# Substitutions in a minibinder against a Roadblock/LAMTOR2 domain protein

The target is a Roadblock/LAMTOR2 domain-containing protein from Rhodobacterales.

Target sequence: MSIVEKLDSLRAAAPGCSLAAFGDLNTRLVLRTSAARPWPQERLDELCMQAARCFASADSPGVAEHFLEEGARIDQAILLEPSEVRLFLRAPEEESDLLCVVCHSVGDFERVERLARDTVRIL

Starting binder: MSAAARRRGERLIRENRDLDPPEEVESARFLLERGDLLVGIPDEEAIRRGDPNAVDFVFLRTPAQAAAQ

Predicted structure:
């Protein structure tokens, strides 16, 4: 199954999902997308930059102290926007690999998170 | 996540006067109550429009917290 096919499957299964995207946090580029309506490249670039900023904040010394376990890293960020929720995940084996999921609300968001985590493991 | 981090997150939500839709505030409280760590990051678009202190709310989670869900 191709990356785009995996993203399509995620978007179809996730409640209220309008975009699923695979990107690279080091280059800050979105590499593959699945969307109900195509996003302009500039908007995809901004999405990836937002993800990178979220994880830079997560990796900061002040934030990292809250988790206390050695070697544990934050791999998930949720950004709330006025009309949508953005989920960012780092892949467990390659932390520069980014999965983005954009949904309308946090309704049933635990299902979205589970589906997204299953997807990011097989990209 | 510690109780102090949760209280800080609740203060950030309360003090952000631009959390406009009631749904966004309710969503933020849901994520905070389940134990996600709330941080603020600069909202560059709003800063460009002239709000130099604008921040986005970001909720953070570890694999261990996600597995417990």
């Amino acid at each position: 199954m191709s990356i785009v096919e995996k993203l399509d499957s995620l978007r179809a299964a996730a409640p209220g999902c309008s975009l699923a995207a695979f990107g690279d946090l080091n280059t800050r580029l979105v590499l593959r997308t699945s969307a109900a309506r195509p996003w302009p490249q500039e908007r995809l670039d901004e999405l990836c930059m937002q993800a990178a900023r979220c994880f830079a904040s997560a990796d900061s010394p002040g934030v990292a102290e809250h988790f206390l376990e050695e070697g544990a890293r934050i791999d998930q960020a949720i950004l709330l926007e006025p009309s949508e929720v953005r989920l960012f995940l780092r892949a467990p084996e390659e932390e520069s690999d980014l999965l983005c999921v954009v949904c309308h609300s946090v309704g049933d968001f635990e299902r979205v998170e589970r589906l997204a985590r299953d997807t990011v493991r097989i990209l | 996540m510690s109780a102090a981090a949760r209280r800080r997150g609740e203060r950030l939500i309360r003090e952000n006067r631009d959390l406009d839709p009631p749904e966004e505030v309710e969503s933020a409280r849901f994520l905070l109550e389940r134990g996600d760590l709330l941080v603020g990051i600069p909202d560059e678009e709003a800063i460009r429009r002239g709000d130099p202190n604008a921040v986005d709310f970001v909720f953070l989670r570890t694999p261990a917290q996600a597995a417990a869900q």

Every structure and outcome here is a computed prediction, with no experiment to confirm it.

## F59E and Q69M

In the binder's second strand, F59 makes a backbone hydrogen bond with target I78 and rests against target L80, while the binder's terminal Q69 grazes target E110. With F59E and Q69M, would the binder hold on more firmly?

No, it is predicted to hold less firmly, so the starting design remains the baseline. E59 keeps the backbone bond but leans on target I78, the binder shifts, and its E24 and S27 leave target L80. A charge beside hydrophobic residues is a plausible cause, though Q69M may contribute.

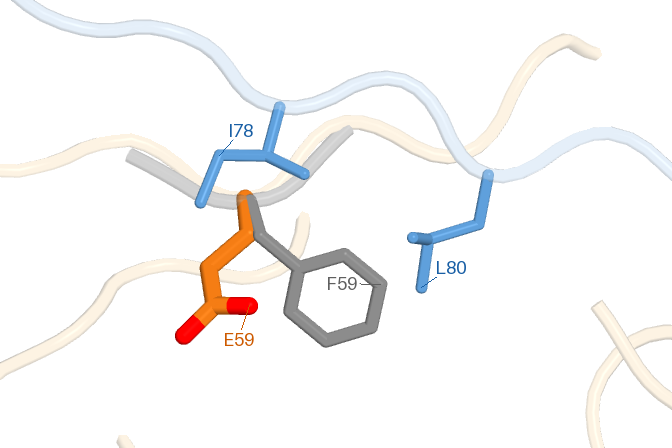
F59E beside target I78 and L80, with the old side chain gray, the new one orange and target residues blue. Throughout, dashed lines are the polar contacts of just the one model drawn; only those that persist from model to model count as bonds in the text.

## L37Y

L37, in the binder's first strand, touches target H66 and F67. Should the L37Y variant be considered a downgrade?

No, it is a predicted upgrade and becomes the baseline. Y37 keeps both contacts, reaches target V63 and hydrogen-bonds to target H66. Elsewhere, binder I41 and P42 engage target R53. The broad ring probably covers this helical patch better than leucine does.

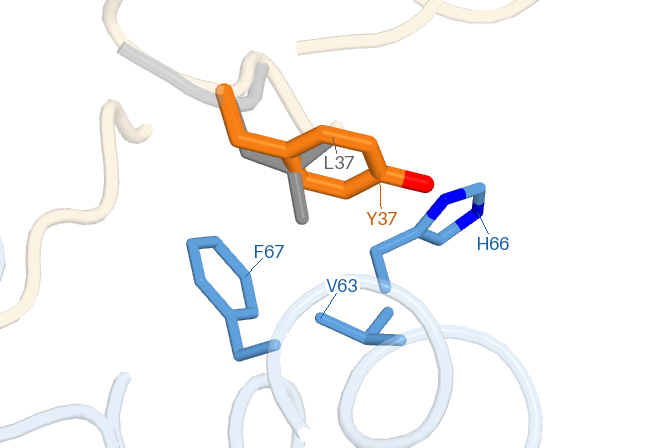
L37Y with target V63, H66 and F67.

## F57L and T62N

Binder F57, in the second strand, meets target L80 through both backbone and side chain. The binder's loop residue T62 touches target F67 and I74 and hydrogen-bonds to E70. With F57L and T62N, is binding tightened or loosened?

Loosened, by the look of the prediction, and the baseline stands. L57 retains only the backbone bond, and N62 merely brushes target F67, A72 and R73. Both positions lose nonpolar contact, so either could be responsible.

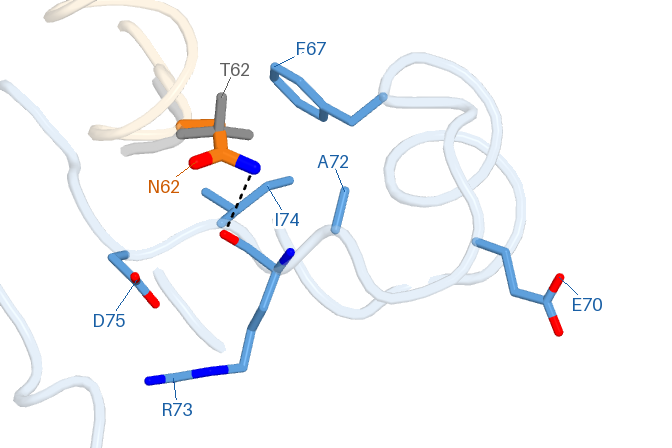
T62N among target F67, E70, A72, R73 and I74.

## I41A and L60I

On the binder's strands, I41 lies against target R53, C54 and S57, and L60 against target A58, I74 and A77. Do I41A and L60I damage the interface?

Yes, predicted binding suffers badly, and both are dropped. The variant cannot be placed reliably on the target. Alanine removes bulk and isoleucine branches closer to the backbone than leucine, and either might spoil a close fit.

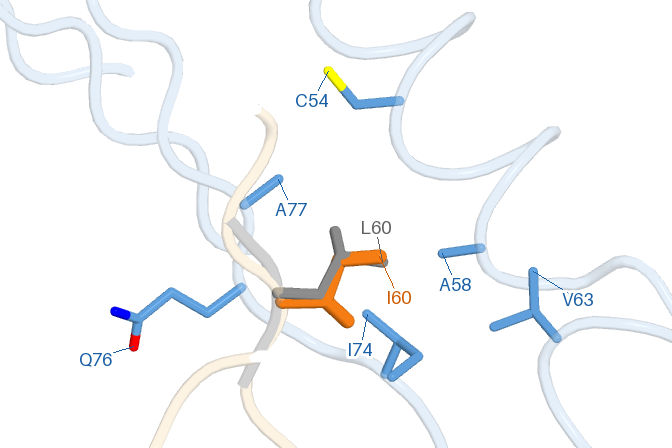
L60I near target A58, I74 and A77.

## S27P

S27, in the binder's second helix, contacts target L80 and V106. What does S27P do to affinity?

It sharply lowers the expected affinity, so serine stays. No dependable bound arrangement emerges. Proline lacks the amide hydrogen that helical hydrogen bonding needs, so it probably distorts this target-facing helix.

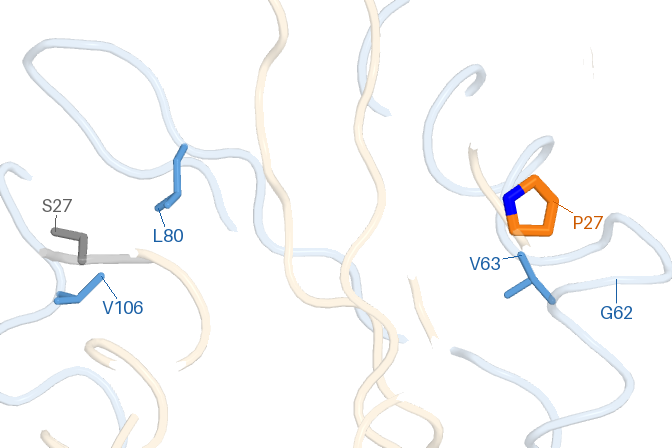
S27P laid onto the earlier design's pose, with target G62, V63, L80 and V106.

## F57I and F59L

Binder F57 and F59 both press on target L80 while their backbones pair with the target's strand. How do F57I and F59L rate as a modification?

Most likely very harmful to modelled binding, and neither is kept. The binder's position becomes uncertain. Both replacements are hydrophobic, which suggests that ring size or shape matters at one or both sites.

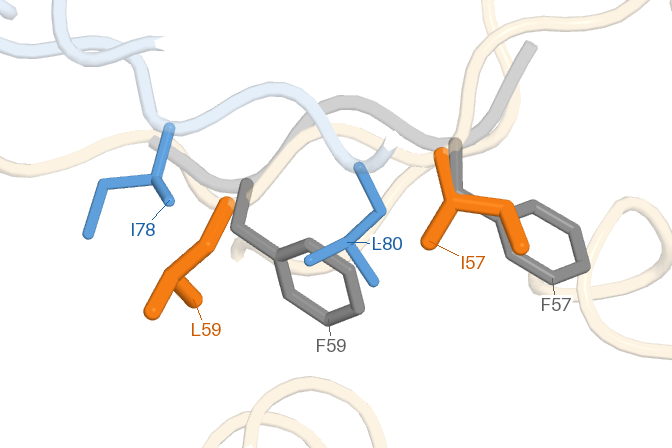
F57I and F59L with target I78 and L80.

## T62V and Q65D

Binder T62 touches target F67 and I74 and hydrogen-bonds to target E70, which Q65 in the binder's fourth helix also contacts. Would T62V and Q65D give a firmer hold?

No, the computed hold is weaker, and the baseline is unchanged. V62 meets target L68 and I74, while D65 only skims target E69. The binder shifts, and its Y37 leaves target V63 and H66. Losing threonine's hydroxyl or placing an acid near target glutamates could explain this.

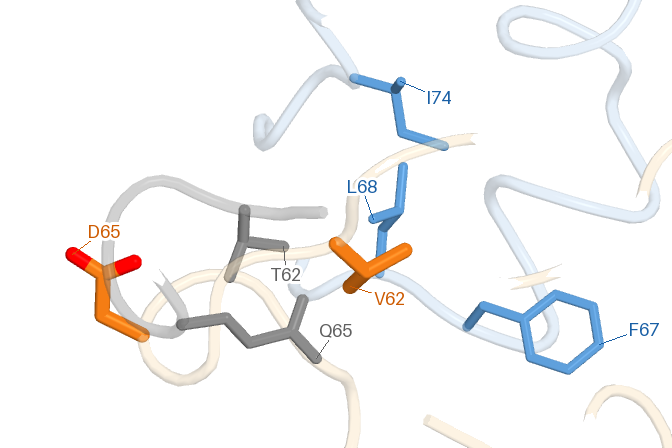
T62V and Q65D near target F67, L68 and I74, with the old binder laid onto the new pose.

## Y37M

Binder Y37 covers target V63, H66 and F67, with a hydrogen bond to H66. Is Y37M a downgrade from the baseline?

Yes, a large predicted downgrade, so tyrosine stays. M37 touches the same residues without the hydrogen bond, and binder P42 loses its backbone bond to target R53. The contacts hardly explain so large a drop, though a flexible chain may fill this patch less well than a rigid ring.

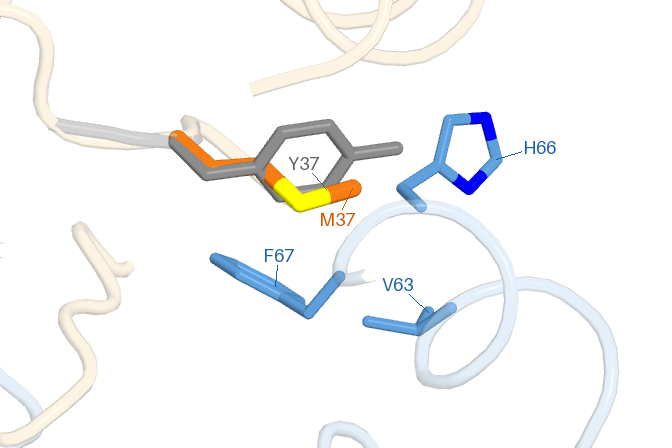
Y37M against target V63, H66 and F67.

## D36G and R61W

The binder's loop residue D36 sits near the like charge of target E113. Binder R61, in the second strand, forms a salt bridge with that glutamate and backbone bonds with target D75 and Q76. Do D36G and R61W tighten or loosen binding?

They loosen it greatly in the prediction and are discarded. No trustworthy complex results. Losing the salt bridge, adding tryptophan's bulk or making the loop more flexible may outweigh any relief from repulsion.

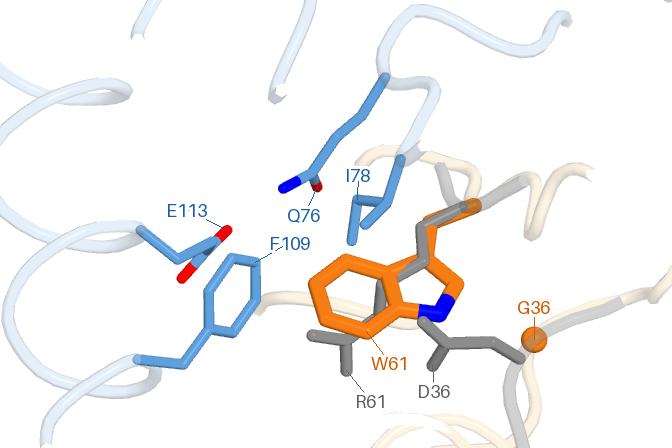
D36G and R61W with target Q76, I78, F109 and E113.

## Y37E

The ring of binder Y37 lies across target V63, H66 and F67. Does Y37E damage the interface?

Yes, binding is expected to suffer severely, and the substitution is dropped. The binder has no reliable placement. A carboxylate is costly to strip of water and probably suits this largely nonpolar patch poorly.

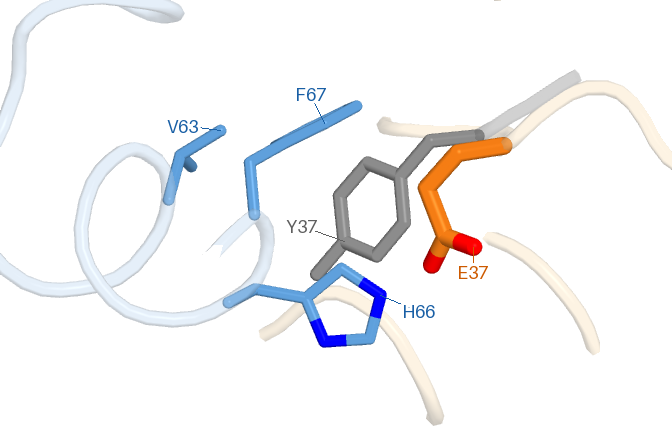
Y37E beside target V63, H66 and F67.

## F57M and F59R

Binder F57 and F59 pair with the backbone of target L80 and I78 respectively, and both rings touch L80. What do F57M and F59R do to affinity?

They lower predicted affinity steeply, so both phenylalanines remain. The complex is too uncertain to read contacts from. Arginine's charge may be unwelcome on this hydrophobic strand, but its effect cannot be separated from methionine's.

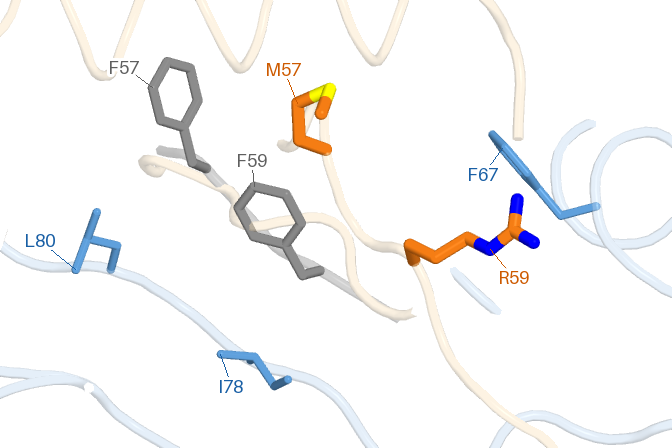
F57M and F59R with target F67, I78 and L80.

## Y37N and V58L

Binder Y37 spans target V63, H66 and F67, and V58, in the binder's second strand, touches target C54. How should Y37N with V58L be rated?

As very harmful, going by the prediction, and the baseline stands. N37 reaches only target F67, while L58 keeps target C54 and adds L79. Binder R61 loses its salt bridge to target E113. Reduced coverage at position 37 is a likely factor, although the larger leucine could also disturb the fit.

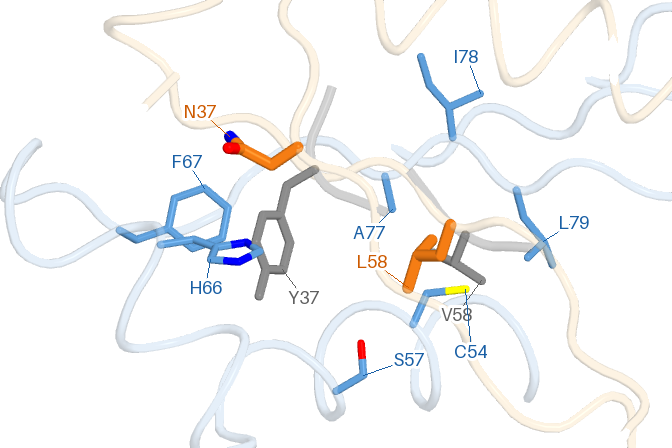
Y37N and V58L near target C54, H66, F67 and L79.

## F59H

Binder F59 bonds to the backbone of target I78 and sets its ring against target L80. Would F59H make the binder grip more firmly?

No, the modelled grip is far weaker, and phenylalanine stays. No convincing bound structure appears. Histidine is aromatic but smaller and more polar, so this single substitution suggests that the site needs hydrophobic surface and that a ring alone is insufficient.

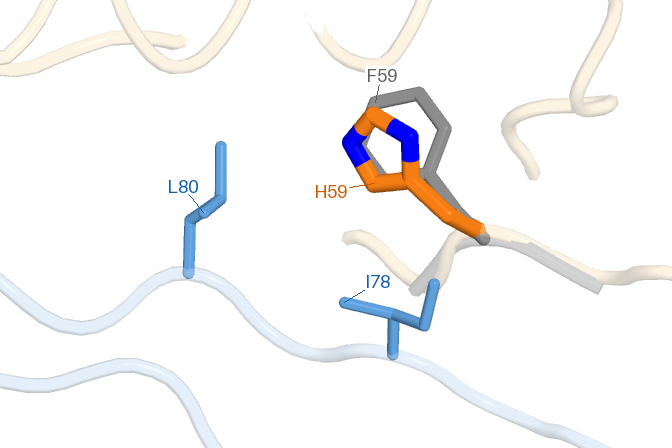
F59H next to target I78 and L80.

## L31I and V58Y

L31, in the binder's second helix, rests on target I78 and L80, and binder V58 on target C54. Does the variant with L31I and V58Y count as a downgrade?

Yes, a major computed downgrade, and it is set aside. Its docking is unresolved. Tyrosine may be too large for valine's space, and isoleucine suits helices less well than leucine, but neither effect is isolated.

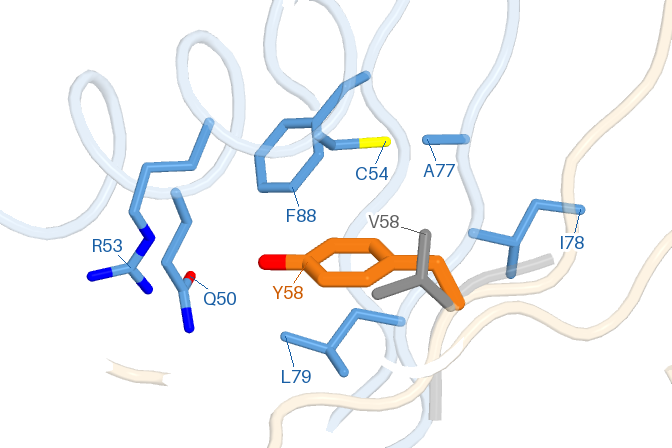
V58Y among target Q50, R53, C54 and L79.

## D20F and E24I

The binder's loop residue D20 has no consistent target contact, and E24, in its second helix, touches target L80. With D20F and E24I, is binding tighter or looser?

Tighter, as predicted, and this variant becomes the baseline. F20 settles against target E81 and P82, and I24 keeps the contact with target L80, although binder S27 and L31 lose theirs. Trading two acids for nonpolar side chains plausibly suits a surface of leucine, proline and glutamate. The credit belongs to the pair.

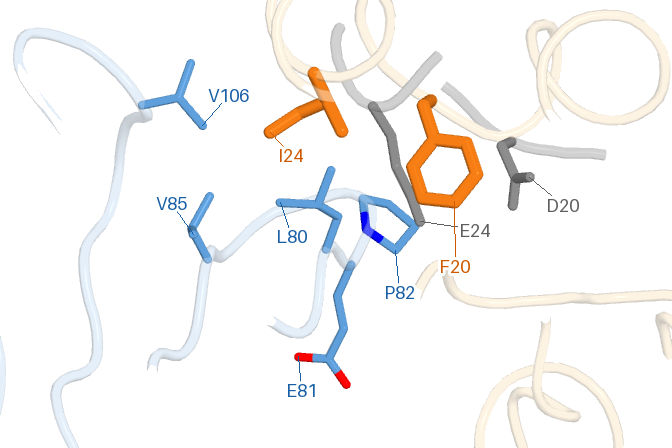
D20F and E24I with target L80, E81 and P82.

## M1A and V58G

In this baseline, the binder's N-terminal M1 touches target H66, and its V58 touches target C54. Do M1A and V58G harm the interface?

Yes, predicted binding suffers greatly, and neither is retained. A1 makes no lasting contact, and G58 scarcely reaches target I78 and L79. The binder shifts, moving its Y37 from target V63 and H66 to Q76 and I78. Glycine may leave a cavity and weaken the strand, though M1A could share the blame.

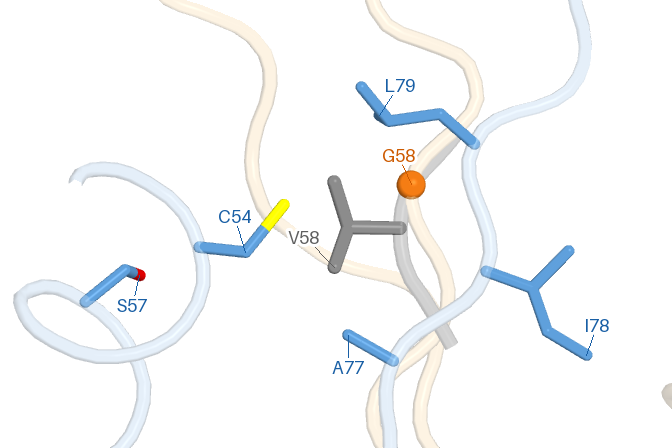
V58G near target C54, I78 and L79.

## Y37F and D56L

Binder Y37 still covers target V63, H66 and F67, but lacks its hydrogen bond in this baseline. D56, in the binder's second strand, lies near the like-charged target E81. What do Y37F and D56L do to affinity?

They raise the expected affinity, and both are kept. F37 covers the same patch, suggesting that the hydroxyl is dispensable, and L56 nestles against target L79 and E81. Binder S27, F30 and L31 now meet target F109. Replacing repulsion with packing probably helps, but neither substitution is tested alone.

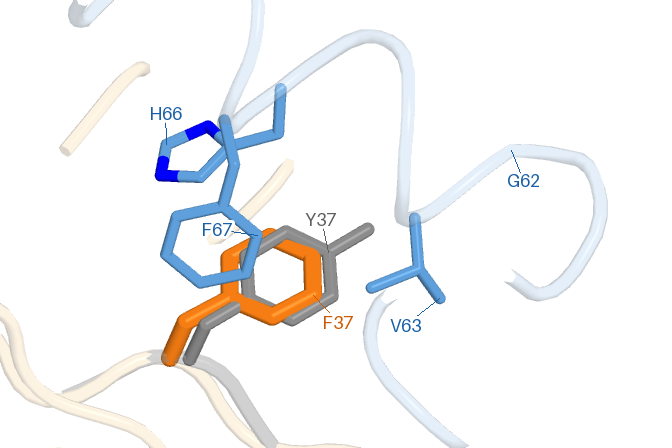
Y37F with target G62, V63, H66 and F67.

## The resulting design

The best design carries D20F, E24I, L37F and D56L relative to the start. It is predicted to bind far better, with a confidently modelled interface.

Final binder: MSAAARRRGERLIRENRDLFPPEIVESARFLLERGDFLVGIPDEEAIRRGDPNAVLFVFLRTPAQAAAQ

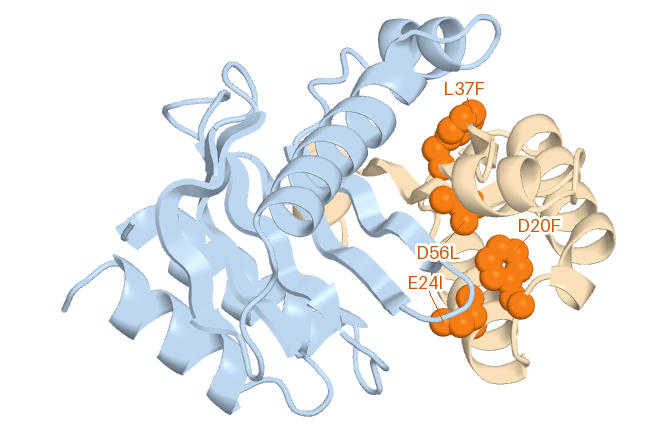
The whole complex, with the target pale blue, the binder pale orange and side chains that differ from the start as orange spheres.

## What this target wants from a binder

The predictions favor a binder strand whose F57, F59 and R61 pair with the backbone of target L80, I78, Q76 and D75. Single substitutions give the clearest preferences: a hydrophobic ring at binder position 59, and an aromatic ring at 37 over target V63, H66 and F67.

Paired substitutions suggest, less certainly, keeping binder F57, V58, L60, I41 and T62 for their packing and R61 for its salt bridge to target E113. They also favor nonpolar residues over acids at binder positions 20, 24 and 56, around target L79 to P82.

The predictions disfavor proline at binder position 27, charged or polar residues at 59, and flexible, small polar or acidic residues at 37. Glycine or extra bulk at 58 also looks risky.